# Reading an antibody interface with the endoribonuclease YbeY

The target is YbeY from Parafrankia sp.: MAVFVANESGVTDFDEVTLAALARFVLDTMKVNPLAELSVMLVEIDAMTDLHVRYMAEEGPTDVLAFPQDEAFEPSWSESPEEDPTTLLGDVVLCPEVARRQAAQAGHGMERELHILCTHGILHLLGYDHAEPEEEREMWKLQNSLLASWDTAAGTGAS

The starting binder is an antibody Fv with a heavy and a light chain: VH: EVQLVQSGAEVKKPGASVKVSCKASGYTFTKPIMHWVRQAPGQGLEWIGGIAHHLGQIFYRRKFQGRVTMTADTSTSTVYMELSSLRSEDTAVYYCARGLGNSGALTYWGQGTLVTVSS VL: DVQVTQSPSSLSASVGDRVTITCRSSESLNPNDPFSTLSWYLHKPGKAPQLLIYEVDERFSGVPDRFSGSGSGTDFTLTISSLQPEDFATYYCQQSTITSSTFGQGTKVEIK

Modelled complex:
Amino acid sequence: MAVFVANESGVTDFDEVTLAALARFVLDTMKVNPLAELSVMLVEIDAMTDLHVRYMAEEGPTDVLAFPQDEAFEPSWSESPEEDPTTLLGDVVLCPEVARRQAAQAGHGMERELHILCTHGILHLLGYDHAEPEEEREMWKLQNSLLASWDTAAGTGAS
Amino acid sequence: EVQLVQSGAEVKKPGASVKVSCKASGYTFTKPIMHWVRQAPGQGLEWIGGIAHHLGQIFYRRKFQGRVTMTADTSTSTVYMELSSLRSEDTAVYYCARGLGNSGALTYWGQGTLVTVSS
Amino acid sequence: DVQVTQSPSSLSASVGDRVTITCRSSESLNPNDPFSTLSWYLHKPGKAPQLLIYEVDERFSGVPDRFSGSGSGTDFTLTISSLQPEDFATYYCQQSTITSSTFGQGTKVEIK
Repeated sequence: MAVFVANESGVTDFDEVTLAALARFVLDTMKVNPLAELSVMLVEIDAMTDLHVRYMAEEGPTDVLAFPQDEAFEPSWSESPEEDPTTLLGDVVLCPEVARRQAAQAGHGMERELHILCTHGILHLLGYDHAEPEEEREMWKLQNSLLASWDTAAGTGAS
Repeated sequence: EVQLVQSGAEVKKPGASVKVSCKASGYTFTKPIMHWVRQAPGQGLEWIGGIAHHLGQIFYRRKFQGRVTMTADTSTSTVYMELSSLRSEDTAVYYCARGLGNSGALTYWGQGTLVTVSS
Repeated sequence: DVQVTQSPSSLSASVGDRVTITCRSSESLNPNDPFSTLSWYLHKPGKAPQLLIYEVDERFSGVPDRFSGSGSGTDFTLTISSLQPEDFATYYCQQSTITSSTFGQGTKVEIK
């Protein structure tokens, strides 16, 4: 599983390697095709606001954006057929500045909030949605279960 | 409104193949796993497999591995299940059913397709 | 392969009765696996199955309060607190993950 992290936010008081490891853990636990690729982008609040307004037609910044692969970046003439554009899961865009504010309100650190938002963004890329009550409940429970399992594997399970 | 409409009944001889379609309508960008389940006369429900388009994965029950092929046509919102090397024991009603996201809980079911295998 | 066994295979009951159906699996649900779960269905002849309970104890939208699910590990129960005329049907439990699913053999609930 390939997870690419690009930090263009100017914020460095979190571990990008750990964030990538969390994303891989979520994808593996969800049984996503091992050849799938994910991009995680960390951006400044201005860039997040521009993306939110441009692609969602909504005002102001948001905490996470998820862009499905159906806007493929790879040309159809790719020299390697095994690199089919359909293997790109998509992009998750995070804003550490917004995450910091939300973390403070929630009573945990910004890195934890980035992990929560990244997990949420990945679930959106995998087709989870808030459209139906059962689906929304399932997404919330799944998100919490994934984060708890991650804590065991990475933090408290460091024994 | 979610609707799953399956192709009509089929009569086949042993050794043939059958391809059942399931056309989905009434839901948006979320594409949960589409499952296939069958029920032979006088028997219970039997899961065959599922196609997880968003995961880039197809899962088959081991019993059917090598005889079943599932495909999807996203342009028509249609999934297909093809079962080859048919035997009389494959006579059943075949259902497509939509999972609750990636869950194996099956929220919406097609009307069923009777496949009869007889000489 | 996971084996799932329901008990009883059939039962007779009257309107108003409390009915319990048990489901036993050869493999425990893993509480740390978000995809290891158990569901219950109602099935009437000539109709598609209908989801009643998912995630062990969550009622699906539109399912009456008289239906409830419980259990953990390998042992699960569907309870109908007061049987109604529309509840005479065959009931199935299903243990599943993303990659696999197994249904119980079914429990036929008949009018006495």

The site on YbeY combines helices and loops. One stretch runs from Thr29 to Asn33, and another from His124 to Asp129. A strongly charged region carries Glu132, Glu134, Glu135, Arg137, Glu138 and Lys141. In the starting design, heavy CDR-H2 lies against target Val32, Asn33 and Leu126, while CDR-H3 meets Tyr128 and the glutamates. Light CDR-L2 also faces the charged region, and CDR-L1 rests on target Thr29, Met30 and Leu142.

Residues are numbered sequentially along each chain, not by an antibody scheme, and binder residues are marked heavy or light. Every structure and every change in binding described here is computed rather than measured. Each mutant is made from the running best and compared with it, beginning with the starting design.

## The heavy loops around target Leu126 and Tyr128

What happens when heavy N102L puts a leucine in place of an asparagine in CDR-H3?

Result: The replacement is predicted to impair binding, and the starting design stays. Heavy Asn102 lies against target Tyr128 and hydrogen-bonds to it through the backbone. Leucine is similar in size but has no polar group, which may suit this spot poorly. The mutant cannot be placed reliably on the target, so its contacts cannot confirm that reading.

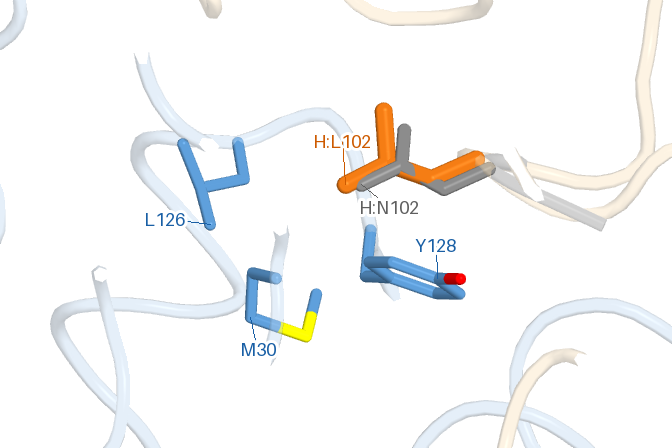
Heavy N102L is shown with the old side chain in gray, the new one in orange, and target Met30, Leu126 and Tyr128 in blue. Each close-up shows one of several predicted models, with close polar atoms joined by dashes; a bond that most other predictions lack is treated as absent in the text.

In CDR-H2, how does heavy L55H fare, with a polar ring replacing a branched hydrocarbon?

Result: The modelled interaction gets weaker, so leucine is retained. Heavy Leu55 nestles against target Val32 and Leu126, and its backbone hydrogen-bonds to the backbone of Asn33. The histidine mutant has no dependable modelled position, but a more polar side chain is plausibly a poorer match for this hydrophobic patch.

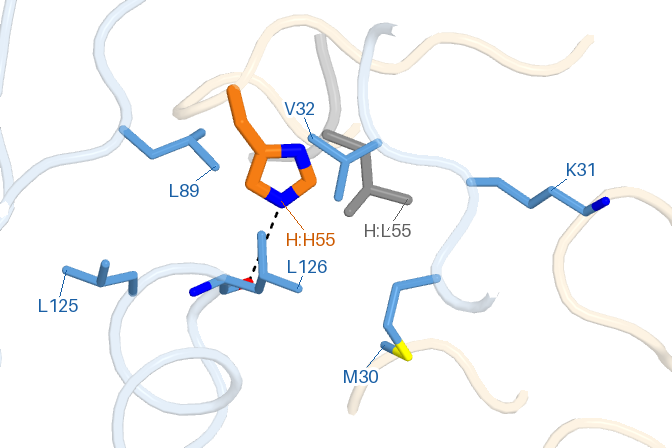
Heavy L55H appears among target residues including Met30, Val32, Leu89 and Leu126.

What does heavy F59L do, trading an aromatic ring in CDR-H2 for a smaller side chain?

Result: Predicted affinity is lower, and the replacement is dropped. Heavy Phe59 only grazes target Lys31, and the mutant's placement is uncertain, so the contacts do not explain the loss. The ring might help support the binder's own loops.

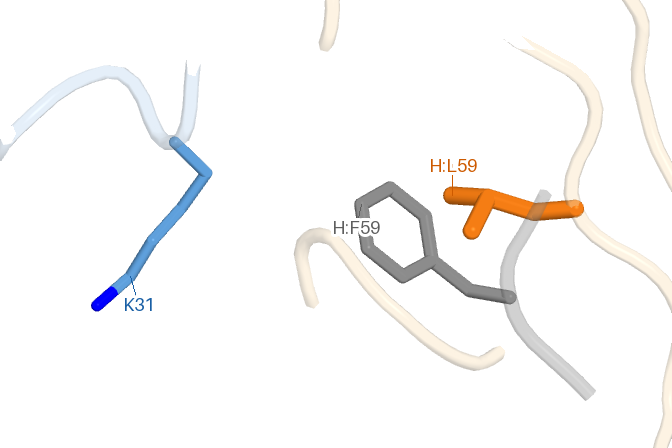
Heavy F59L is drawn beside target Lys31.

How does the interface respond to heavy H54R, which gives CDR-H2 a long, positively charged side chain?

Result: This replacement is expected to enhance affinity greatly, and the mutant becomes the running best. Heavy Arg54 rests on target Leu126, as the histidine does, and nearby heavy Gln57 gains contact with target Val32. These modest differences hardly account for so large an effect. One possibility is that arginine's reach and charge suit the surroundings, which include backbone carbonyls and the acidic target Glu71.

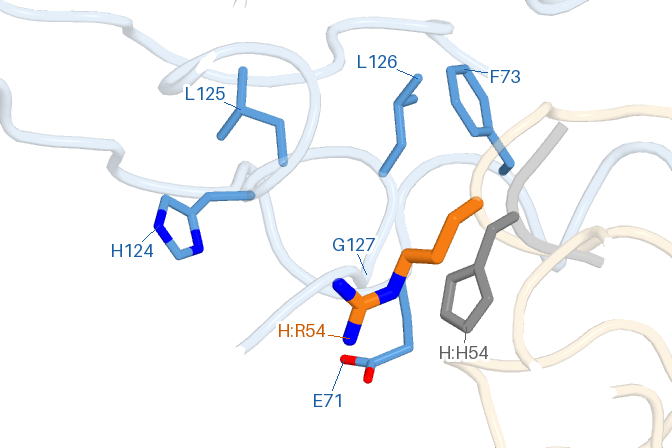
Heavy H54R is shown with target Glu71, Phe73 and the stretch from His124 to Gly127.

## The charged helix and its neighbours

What follows from heavy S103R, which places an arginine in CDR-H3?

Result: The modelled interaction gets much weaker, and the running best keeps its serine. Heavy Ser103 makes only glancing contact with target Glu138. An arginine might seem a natural partner for that glutamate, but no trustworthy arrangement of the complex emerges. The position may have too little room for a long side chain, whatever its charge.

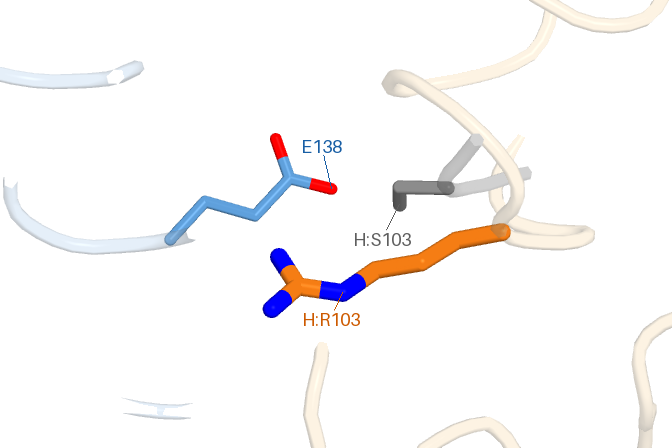
Heavy S103R is drawn next to target Glu138.

On the other chain, what is the effect of light S61H in CDR-L2?

Result: Predicted affinity is about the same, and the replacement is not carried forward. Light Ser61 hydrogen-bonds to target Glu134 through both backbone and side chain. Histidine preserves these bonds and also leans against the glutamate. The added contact apparently brings little net benefit.

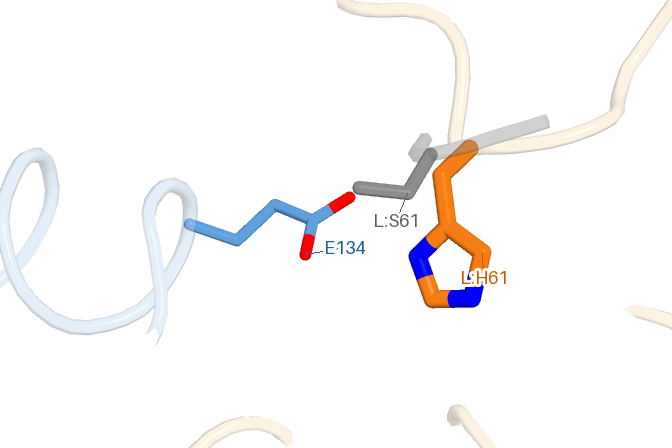
Light S61H appears with target Glu134.

How does light P34N fare, exchanging a rigid proline in CDR-L1 for a polar amide?

Result: The modelled interaction is essentially unchanged, so proline stays. Light Pro34 sits against target Thr29 and Leu142, whereas asparagine merely brushes Lys31. Meanwhile, light Phe35 gains contact with target Thr29 and Ser145, and light Asn32 forms a hydrogen bond to Ser145. These neighbours seem to make up for the lost packing.

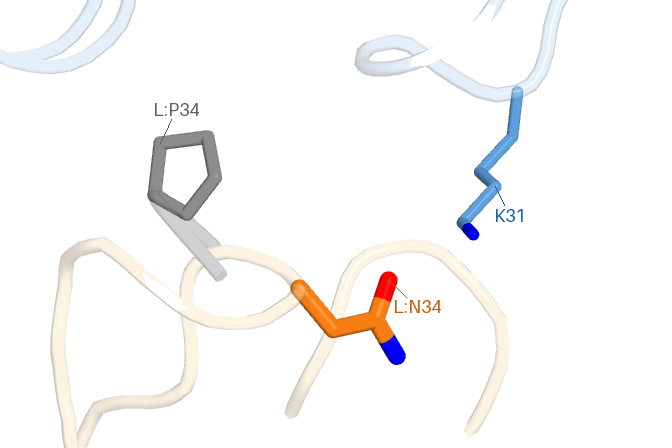
Light P34N is shown near target Lys31, with the old binder laid onto the new pose.

What happens when heavy L100Y brings an aromatic ring into CDR-H3?

Result: The replacement is expected to reduce affinity and is set aside. Heavy Leu100 lies across target Glu134 and Glu135, while tyrosine keeps only the contact with Glu135. Elsewhere, heavy Asn102 loses its hydrogen bonds to target Tyr128, and light Glu58 no longer packs against target Arg137. The bulkier ring probably disturbs the fit beyond its own position.

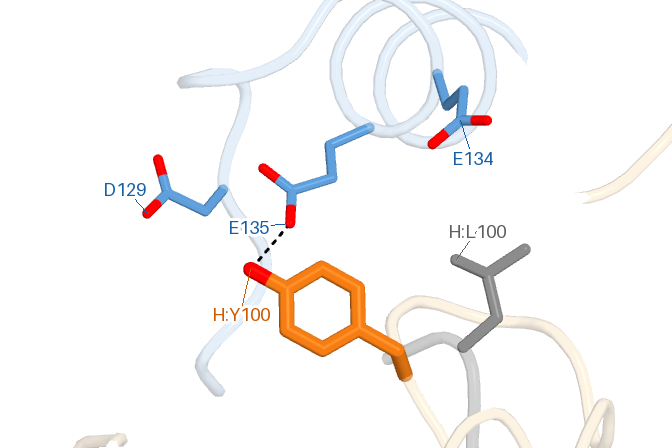
Heavy L100Y is drawn with target Asp129, Glu134 and Glu135.

## Across the heavy-chain face

What does heavy P32H + Q57R do, changing CDR-H1 and CDR-H2 together?

Result: The pair is predicted to improve binding, and both replacements join H54R in the running best. Heavy Pro32 has no consistent target contact, while histidine just reaches target Glu132 and Glu135. Heavy Arg57 does what the glutamine does, hydrogen-bonding to the backbone of target Lys31 and lying against Val32 and Asn33. The contacts change too little to explain the gain, and neither replacement is tested alone, so the credit cannot be divided.

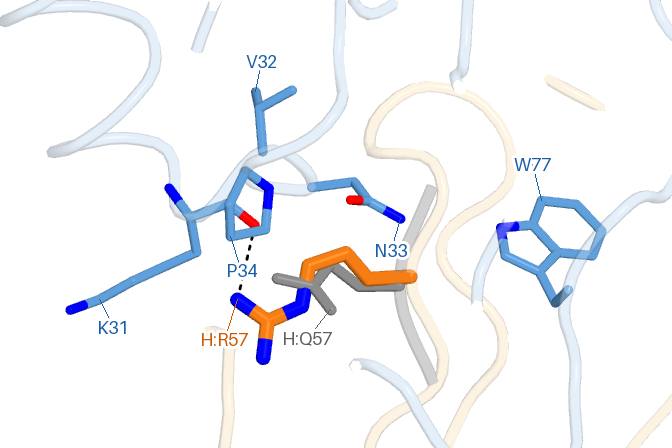
Heavy Q57R is shown with target Lys31, Val32, Asn33, Pro34 and Trp77.

How does heavy L100K fare, setting a flexible, positive side chain among the target's glutamates?

Result: Predicted affinity hardly moves, and leucine is kept. In place of leucine's packing on target Glu134 and Glu135, lysine forms salt bridges with Glu134 and Glu138, and the binder shifts on the target. Light Asn32 gains a backbone hydrogen bond to target Ser149, and light Ile98 meets target Met30. However, heavy Arg54 loses its contacts with target Leu125 and Gly127, and heavy Arg98 loses its salt bridge to target Glu132. The gains and losses appear to cancel, which is why a new salt bridge must be judged along with the rest of the interface.

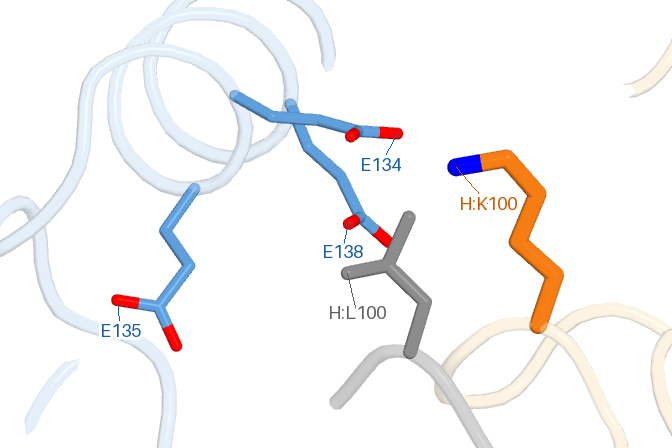
Heavy L100K appears beside target Glu134, Glu135 and Glu138.

What is the effect of heavy R54F, which puts a nonpolar ring at this CDR-H2 position?

Result: Predicted affinity is far lower, so arginine remains. In the current running best, heavy Arg54 hydrogen-bonds to the backbone of target Leu125 and lies against Leu126 and Gly127. Phenylalanine retains only the Leu126 contact, and heavy Asn102 loses its hydrogen bond to that residue's backbone. New contacts form elsewhere: heavy His32 with target Glu135, heavy His53 with target Pro75, and light Tyr54 with target Arg137. They evidently fail to compensate, suggesting that heavy position 54 needs polar interactions as well as packing.

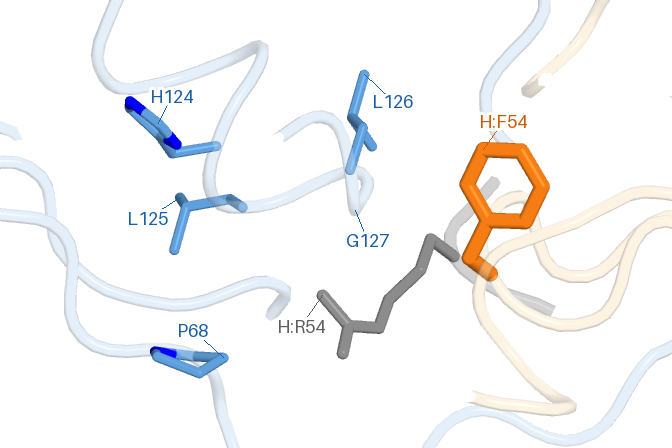
Heavy R54F is drawn with target Pro68 and the stretch from His124 to Gly127.

## The base of CDR-H3 and the surrounding loops

What comes of heavy R98H + light P34I, which alters both CDR-H3 and CDR-L1?

Result: Together they are predicted to impair binding severely, and neither is kept. Heavy Arg98 forms a salt bridge with target Glu132, whereas histidine makes no lasting target contact. Light Ile34 keeps proline's contacts with target Thr29 and Leu142 and adds Ser145 and Leu146. Heavy Arg54, Leu100 and Asn102 lose contacts with target Gly127, Glu135 and Leu126, respectively. The missing salt bridge is a plausible cause, but this mutant does not separate the two replacements.

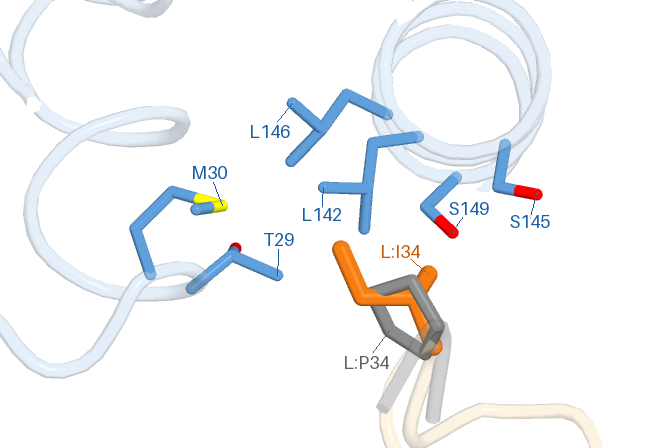
Light P34I is shown among target residues including Thr29, Leu142, Ser145 and Leu146.

How does the design respond to heavy A105I, which enlarges a small hydrophobic side chain in CDR-H3?

Result: The modelled interaction gets stronger, and this mutant becomes the running best. Neither alanine nor isoleucine keeps up any contact with the target here, although light Glu55 gains packing against target Lys141. The effect is presumably indirect. Isoleucine may fill space within the binder and steady the loop, but the contacts do not establish this.

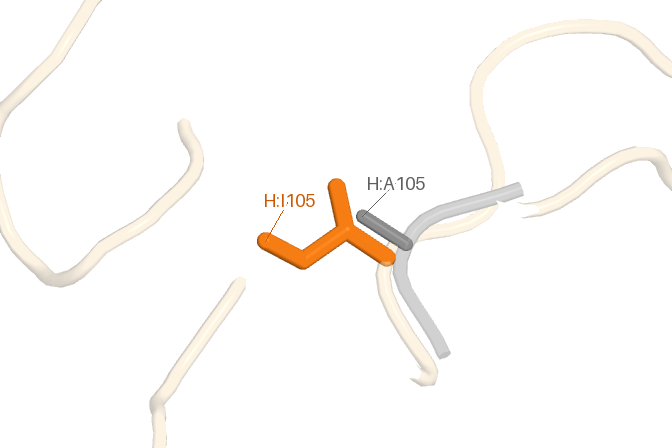
Heavy A105I is shown with no target residue close enough to be drawn.

What happens with heavy R54Y, which offers CDR-H2 an aromatic ring tipped with a hydroxyl?

Result: The replacement is expected to reduce affinity, and the running best stands. In that design, heavy Arg54 forms a salt bridge with target Glu71, bonds to the Leu125 backbone and rests on Leu126 and Gly127. Tyrosine keeps the packing, adds target Ala72 and hydrogen-bonds to the Glu71 backbone, but gives up the salt bridge and the Leu125 bond. Its hydroxyl may explain why the loss is milder than with phenylalanine, though the two are tested in different backgrounds.

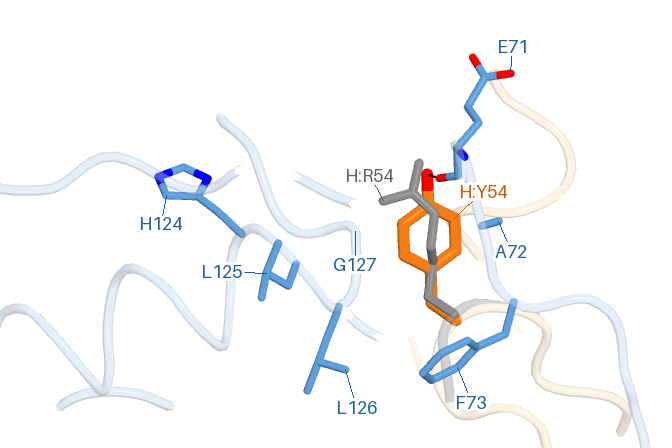
Heavy R54Y appears with target Glu71 to Phe73 and His124 to Gly127.

## The whole interface

The overall best design carries heavy P32H + H54R + Q57R + A105I with an unchanged light chain. Its predicted affinity is far higher than that of the start, and its interface is modelled with confidence.

Its sequence is: VH: EVQLVQSGAEVKKPGASVKVSCKASGYTFTKHIMHWVRQAPGQGLEWIGGIAHRLGRIFYRRKFQGRVTMTADTSTSTVYMELSSLRSEDTAVYYCARGLGNSGILTYWGQGTLVTVSS VL: DVQVTQSPSSLSASVGDRVTITCRSSESLNPNDPFSTLSWYLHKPGKAPQLLIYEVDERFSGVPDRFSGSGSGTDFTLTISSLQPEDFATYYCQQSTITSSTFGQGTKVEIK

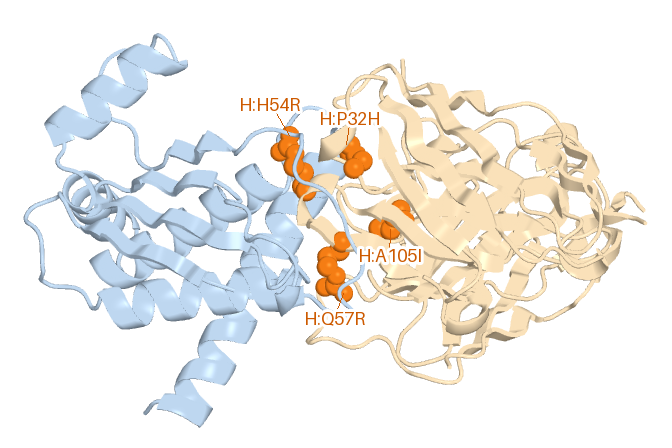
The whole final complex is shown with the target in pale blue, the binder in pale orange and the side chains that differ from the start as orange spheres.

## What this target wants from a binder

The predictions most clearly favor arginine at heavy position 54, where it outperforms histidine, phenylalanine and tyrosine. It probably does so by combining packing on target Leu126 with a bond to the Leu125 backbone and a charge that complements Glu71. They also favor a hydrophobic heavy Leu55 against target Val32 and Leu126, a polar heavy Asn102 beside target Tyr128, and an aromatic heavy Phe59. Heavy His32 and Arg57 are supported as a pair, and heavy Ile105 is preferred to alanine despite having no steady target contact.

Along the charged region, the predictions favor leucine or lysine over tyrosine at heavy position 100, and serine over arginine at heavy position 103. Keeping heavy Arg98 opposite target Glu132 looks prudent, though the evidence comes from a double mutant. The light chain tolerates histidine at position 61 and asparagine at position 34, with no predicted gain.

The changes to avoid, by these predictions, are rings at heavy position 54, histidine on the hydrophobic patch, a nonpolar residue in place of heavy Asn102, and bulky side chains at heavy positions 100 and 103. Positive charge appears to help only where it fits without displacing the contacts around it.